The site on this bacterial gamma-glutamylcyclotransferase mixes aromatic rings, acidic side chains and loops with exposed backbone. A binder has to cover the nonpolar surfaces while giving the polar groups between them partners to replace the water it displaces.

Target sequence: MERLFIYGTLQPGGPNEHVLTAIGGEWEPAVIKGNLMEAGWGASMGYPGLILDDRGNDVQGHVFASSNLSAKWADLDAFEGEEYERIVAPVTLLTGEQVQAHVYVLRA

Starting nanobody: QVQLQESGGGLVQPGGSLRLSCSASGSTFSILRMGWYRQALGKQRELVANIGKGGTAFYIDSVKGRFTISRDNAKNMVYLQMNSLKPEDTAVYFCNAQLGGGVYPLEEYDYWGQGTQVTVSS

Predicted starting complex, target first:
Amino acid sequence: MERLFIYGTLQPGGPNEHVLTAIGGEWEPAVIKGNLMEAGWGASMGYPGLILDDRGNDVQGHVFASSNLSAKWADLDAFEGEEYERIVAPVTLLTGEQVQAHVYVLRA
Amino acid sequence: QVQLQESGGGLVQPGGSLRLSCSASGSTFSILRMGWYRQALGKQRELVANIGKGGTAFYIDSVKGRFTISRDNAKNMVYLQMNSLKPEDTAVYFCNAQLGGGVYPLEEYDYWGQGTQVTVSS
Repeated sequence: MERLFIYGTLQPGGPNEHVLTAIGGEWEPAVIKGNLMEAGWGASMGYPGLILDDRGNDVQGHVFASSNLSAKWADLDAFEGEEYERIVAPVTLLTGEQVQAHVYVLRA
Repeated sequence: QVQLQESGGGLVQPGGSLRLSCSASGSTFSILRMGWYRQALGKQRELVANIGKGGTAFYIDSVKGRFTISRDNAKNMVYLQMNSLKPEDTAVYFCNAQLGGGVYPLEEYDYWGQGTQVTVSS
């Protein structure tokens, strides 16, 4: 069983949700500590995304939990692109439980 | 701003091939993720394939091995080569450009073409 924290277009109801529903799994609302960087103005600024910071803001999202994720990491890495890296970090479920999840963050 | 124009759609028999092209205007093409979405009659628009600025491609399972996305940054072009076409591939195909991937929260950097019809019918 692996977990992915999602805070963008892959979320339930989002425009790319079908990418994850094709994998099969369960969603739970969750938060991760960090800062969302907004997209720049074309080529003059950085890409949008998360920078982790344990003293940062609560970034709202979902945990996707699935036993099928291990076979799909390469596809998901390709979907997200080289501007992002996948790391493991703590996230907090709405129950208050803290779990470890993969998350795509801005590459430094 | 980016403007996108698709071409290459048409009517083809099952097992046939088509190549879709998307021309992009604007100097920011090389930093954008480019993609193809499709919308069949009565269905929601869905991703088919995308390609990052460095050329790494993603495909949904139903088109893997049959479709190839590519980009030419010098010509501001994106292509979708569609082989072994099936009736279920029938849809309007839209070229898309985004800043960022699935983590992109802002719609103001999400650009769409007008669409080109692909019909696979015997």

Numbering runs sequentially along each chain, with no antibody scheme applied. All structures and binding effects here are computed, and however plausible, none has been measured. Each candidate is built on the best design so far, the reference, and compared with it.

## Candidate 1

With V103G in CDR3, predicted affinity rises, and this becomes the reference. Valine packs against the target's Y7, E80 and Y84. Glycine gives that up, keeps the backbone hydrogen bond to E80 and takes over a backbone pairing with target T9 from binder G102. Binder G101 and G102 gain bonds to target Y84 and N16, and binder K53 a salt bridge to target E83. Removing the side chain probably lets the loop settle against polar partners.

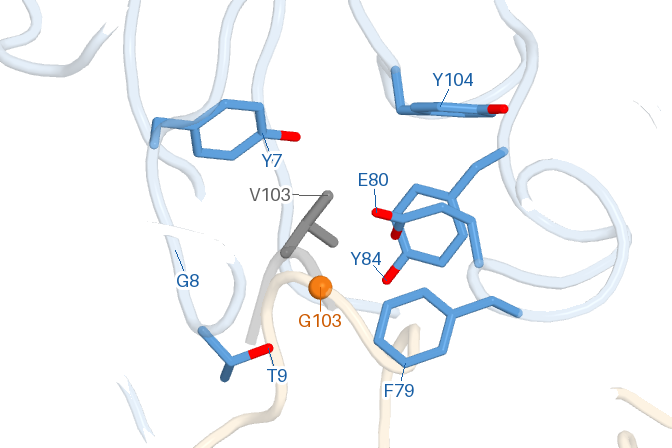
V103G near the target's Y7, T9, E80 and Y84, with the old side chain gray, the new one orange and target residues blue. The close-ups each come from a single predicted structure, whose polar contacts are dashed; a bond that most other predictions lack is treated as absent in the text.

## Candidate 2

A57S+F58Y+G102T is expected to be a much weaker binder. In CDR2, position 57 still only grazes target A78, and tyrosine covers the same patch as phenylalanine: V19, D75, A78 and F79. Threonine adds packing on F79, while the binder's K53 salt bridge disappears. These modest shifts single out no culprit.

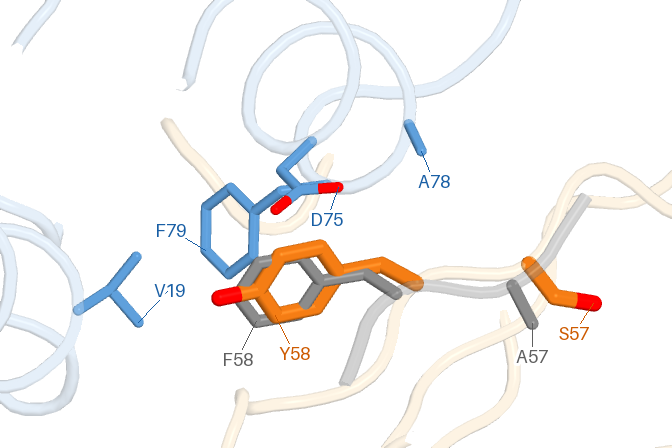
F58Y and A57S beside the target's V19, D75, A78 and F79.

## Candidate 3

R33G+L99I+L106K comes out far behind in the prediction, with no reliable pose. In the reference, CDR1's R33 hydrogen-bonds to the target backbone at A78 and F79, which a glycine cannot do in the same way. CDR3's L99 rests on target Y47, and L106 on E38, A39 and P48. Any of these could matter.

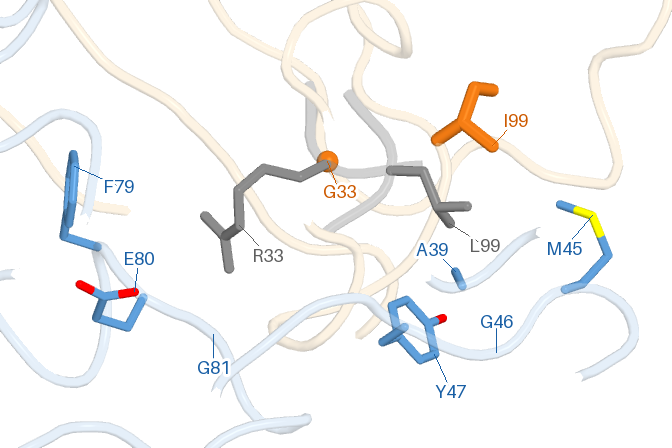
L99I and R33G laid onto the reference pose, near target Y47, F79 and E80.

## Candidate 4

For R33Y+F58S+L99P, predicted binding is far weaker, and the complex cannot be modelled with confidence. The mutations remove arginine's hydrogen-bond donors, strip the ring from the target's V19 and F79 patch, and constrain the CDR3 backbone. Their effects cannot be separated.

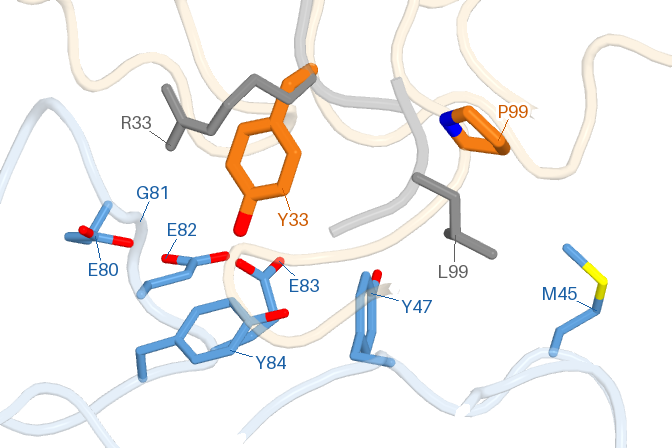
R33Y and L99P laid onto the reference pose, near target M45, Y47 and E80.

## Candidate 5

G54Y+F58L+G101S makes predicted affinity fall steeply, again leaving the pose uncertain. Binder G54 lies at the edge of target E82, and G101 bonds through its backbone to target Y84. Crowding at either glycine is plausible, as is poorer packing without the ring at 58.

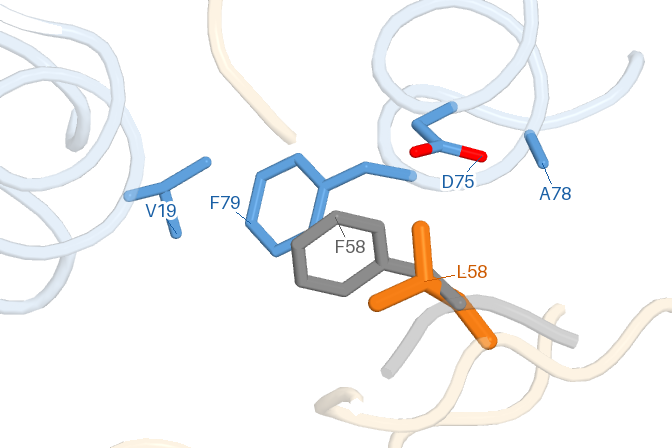
F58L beside the target's V19, D75, A78 and F79.

## Candidate 6

I31F leaves predicted binding about unchanged and is not kept. This CDR1 isoleucine only brushes the target's M45 and Y47, whereas phenylalanine packs on W41 and M45, and binder T28 and L32 also reach W41. The extra contact brings no evident benefit.

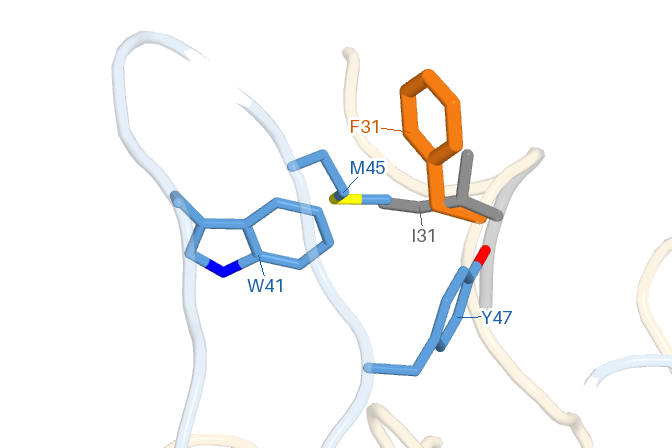
I31F near the target's W41, M45 and Y47.

## Candidate 7

With G103L, predicted affinity falls sharply. Leucine packs among the target's Y7, E80, Y84 and Y104, but loses glycine's backbone bonds to T9 and E80. Binder G101 and G102 also lose their bonds to target Y84 and N16. As with valine, nonpolar packing appears to be poor compensation for the loop's hydrogen bonds.

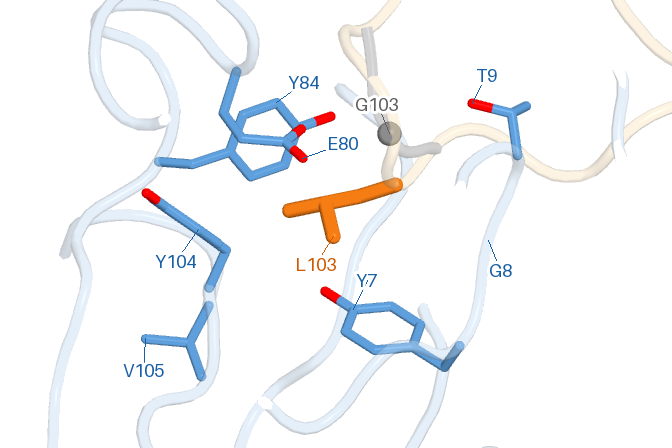
G103L among the target's Y7, T9, E80, Y84 and Y104.

## Candidate 8

I31V+N50Y+G103S comes out well behind in the prediction, by a large margin. Serine preserves glycine's backbone bonds and adds contacts with target E80 and L10. Valine's backbone bonds to target Y47, and tyrosine in CDR2 packs on F79. Binder G102 loses its backbone pairing with F79, and R33 shifts from target A78 to E80, but the contacts do not clearly explain the drop.

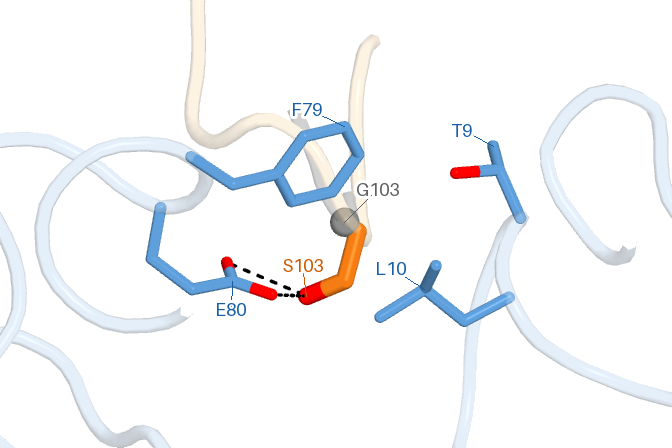
G103S beside the target's T9, L10, F79 and E80.

## Candidate 9

T56I+L99R+Y104Q is expected to be a stronger binder and becomes the reference. Isoleucine in CDR2 keeps the packing on target A78. Arginine still lies on target Y47, adding packing on P48 and a bond to the G46 backbone. Glutamine trades the binder tyrosine's packing on target L36, P48 and G49 for hydrogen bonds to Y7 and E80, while packing on Y7 and Y84. Side chains that both pack and hydrogen-bond may suit this mixed surface, though the credit belongs to the set.

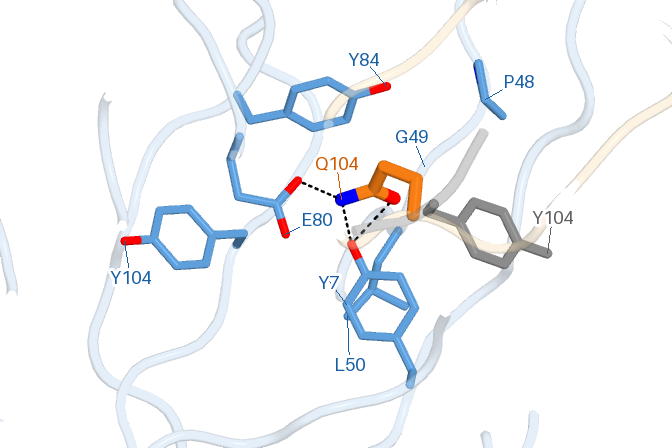
Y104Q in the binder, near the target's Y7, P48, E80 and Y84.

## Candidate 10

Predicted binding is much weaker with G101N. Asparagine packs on target F79 and bonds to its backbone, but glycine's bond to Y84 goes, as do binder G102's bonds to target T9 and N16. A side chain here seems to displace the loop.

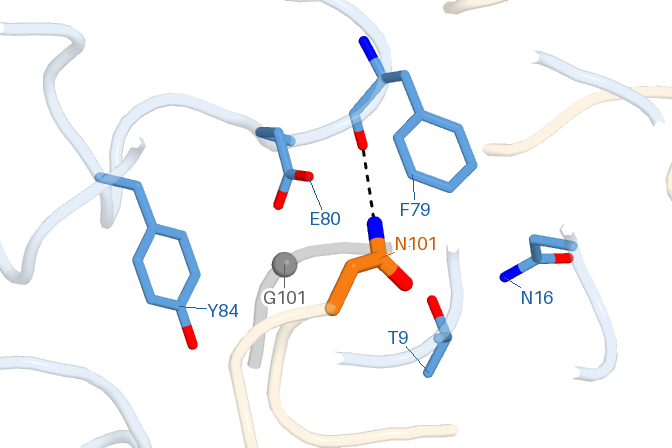
G101N near the target's T9, N16, F79 and Y84.

## Candidate 11

K53A+G103P+P105R sends predicted affinity far down. Alanine loses lysine's hydrogen bond to target Y47 and salt bridge to E83. Proline at 103, lacking a backbone NH, packs among the target tyrosines and pairs with G8 instead of T9. Arginine moves position 105 from target Y7 and G8 to T9. Binder Q104 also loses its bond to Y7, suggesting a rearranged loop.

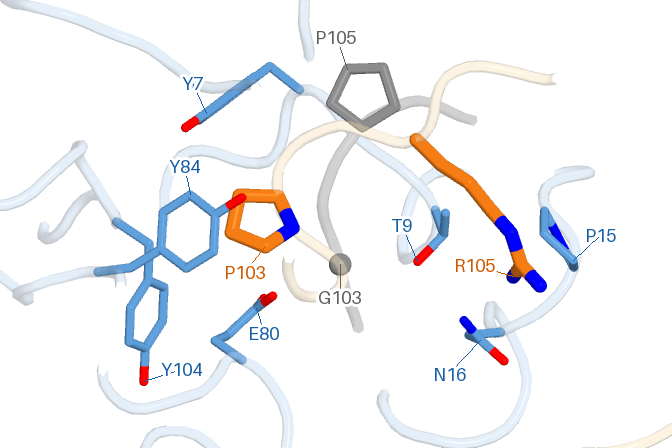
G103P and P105R near the target's Y7, T9, E80 and Y84.

## Candidate 12

R33K+R99S+P105A is expected to bind far more weakly. Lysine keeps the bond to the target's F79 backbone but not to A78. Serine touches target W41 in place of G46, Y47 and P48, and alanine loses proline's packing on Y7 and G8. The losses may well add up.

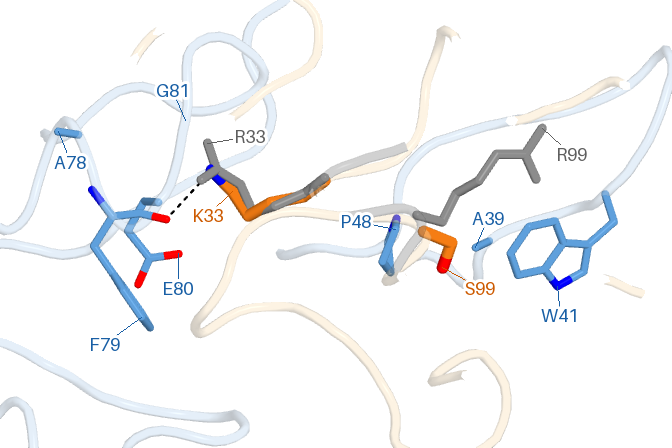
R99S and R33K near the target's W41, P48, A78 and F79.

## Candidate 13

R33K+N50T+G103L falls far behind in the prediction. Lysine bonds to the target backbone at F79 and E80, and threonine packs on F79. Leucine again forfeits the backbone bonds to T9 and E80, and its showing alone in candidate 7 makes it the leading suspect.

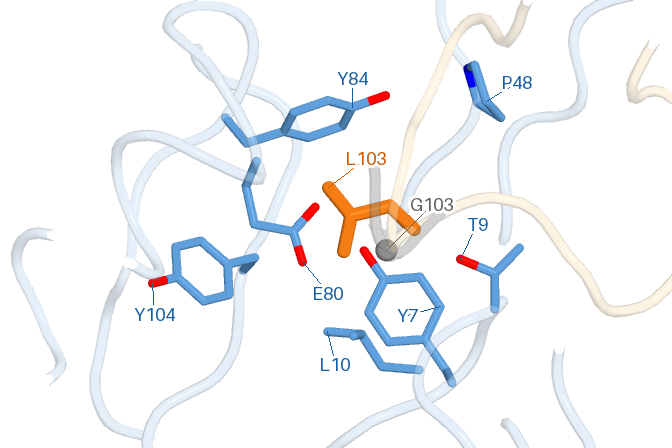
G103L among the target's Y7, T9, E80 and Y84.

## Candidate 14

With F58W, predicted affinity falls. Tryptophan keeps the target's V19, D75 and F79 but loses A78, and framework Y37 stops packing on target N16. The larger ring probably fits this helical patch less well.

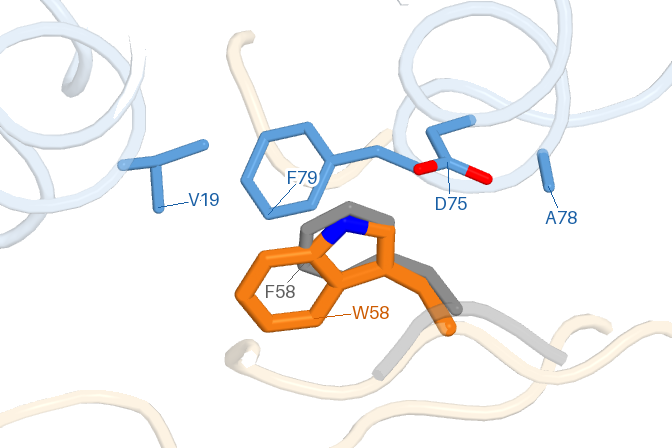
F58W against the target's V19, D75, A78 and F79.

## Candidate 15

For F58I+R99K+G101P, predicted binding is much weaker and no trustworthy pose emerges. Isoleucine removes the ring from the target's F79 patch, lysine replaces the arginine that reaches the G46 backbone, and proline restricts a glycine that bonds to Y84. Each is a possible cause.

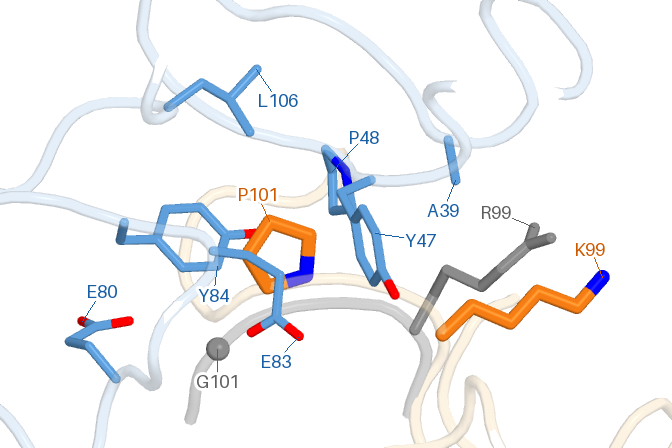
R99K and G101P laid onto the reference pose, near target Y47, P48 and Y84.

## Candidate 16

G101L is expected to be a far weaker binder. Leucine packs on target F79, and its backbone bonds to T9 instead of Y84. Binder G102 again loses target T9 and N16. Polar and nonpolar replacements cause similar disruption, which points to limited room or a need for glycine's flexibility.

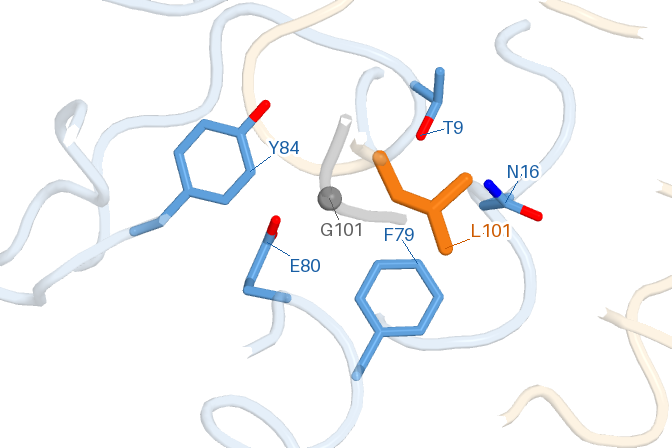
G101L near the target's T9, N16, F79 and Y84.

## Candidate 17

N50M lowers predicted affinity greatly. Asparagine makes only glancing contact with the target's A78 and F79, and methionine with F79 alone. The contacts do not explain so large an effect.

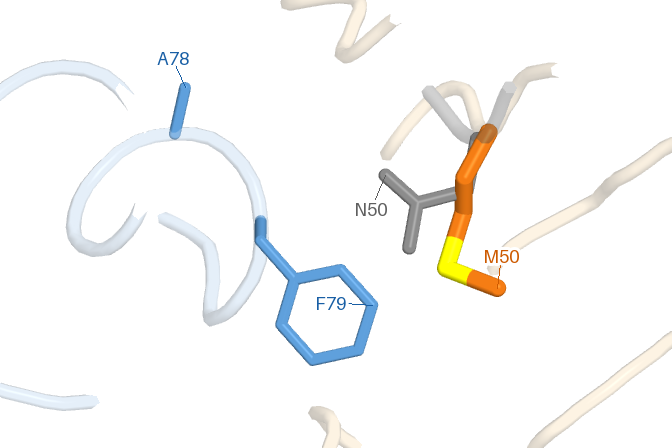
N50M beside the target's A78 and F79.

## Candidate 18

G102H+Y109D+D110Q, all in CDR3, comes out ahead in the prediction and becomes the reference. Histidine keeps the backbone bonds to target T9 and N16 and swaps backbone pairing with F79 for packing on it. Aspartate leaves tyrosine's contact with target A39 to pack on and hydrogen-bond with W41. Position 110 has no stable target contact before or after. The new aromatic partners may help, but no mutation is isolated.

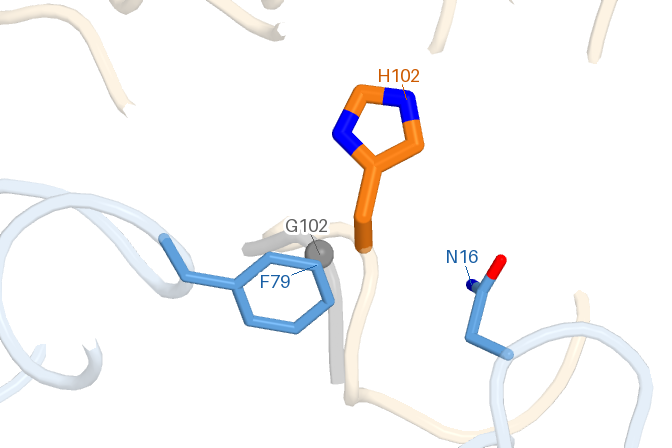
G102H beside the target's N16 and F79.

## Candidate 19

With G101D+G103A+L106I, predicted binding is far weaker. Aspartate loses the bond to target Y84 and brings its negative charge near E80. Alanine touches target P48 in place of bonding to T9 and E80, and isoleucine keeps T9 but loses P15. Binder H102 also loses its backbone bonds, consistent with a displaced loop.

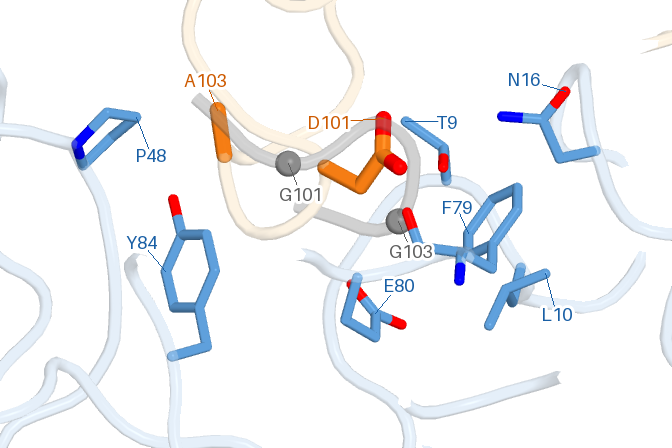
G101D and G103A near the target's T9, P48, F79 and E80.

## The resulting design

The best design is candidate 18, carrying T56I+L99R+G102H+V103G+Y104Q+Y109D+D110Q. Its predicted binding is far stronger than the starting nanobody's, and its interface is modelled with confidence.

Final sequence: QVQLQESGGGLVQPGGSLRLSCSASGSTFSILRMGWYRQALGKQRELVANIGKGGIAFYIDSVKGRFTISRDNAKNMVYLQMNSLKPEDTAVYFCNAQRGGHGQPLEEDQYWGQGTQVTVSS

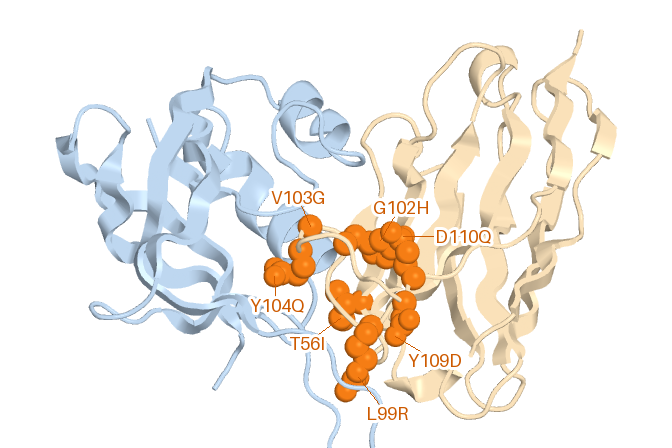
The final complex, with the target pale blue, the binder pale orange and side chains that differ from the start as orange spheres.

The predictions favor a CDR3 whose backbone hydrogen-bonds to the target's T9, N16, E80 and Y84, with glycine at binder positions 101 and 103. Between them, position 102 can hold a histidine against target F79. They also favor side chains that combine packing with hydrogen bonding, though these are tested only in groups: binder R99 along the target's A39 to Y47 loop, Q104 at Y7, and D109 at W41.

On the target's helical patch around V19, A78 and F79, the preferred binder residues are phenylalanine at 58, with nonpolar I56 nearby, and asparagine at 50, which in the final model bonds to the F79 backbone. R33 reaches that backbone too and is worth keeping, although it is never changed alone. Framework Y37, E46 and L47 meet target N16 and H18, and D61 and K64 pair with target K72 and D75, all untested.

The predictions argue against side chains at 101 or 103, tryptophan at 58, methionine at 50, and nonpolar packing gained at the cost of the loop's backbone hydrogen bonds.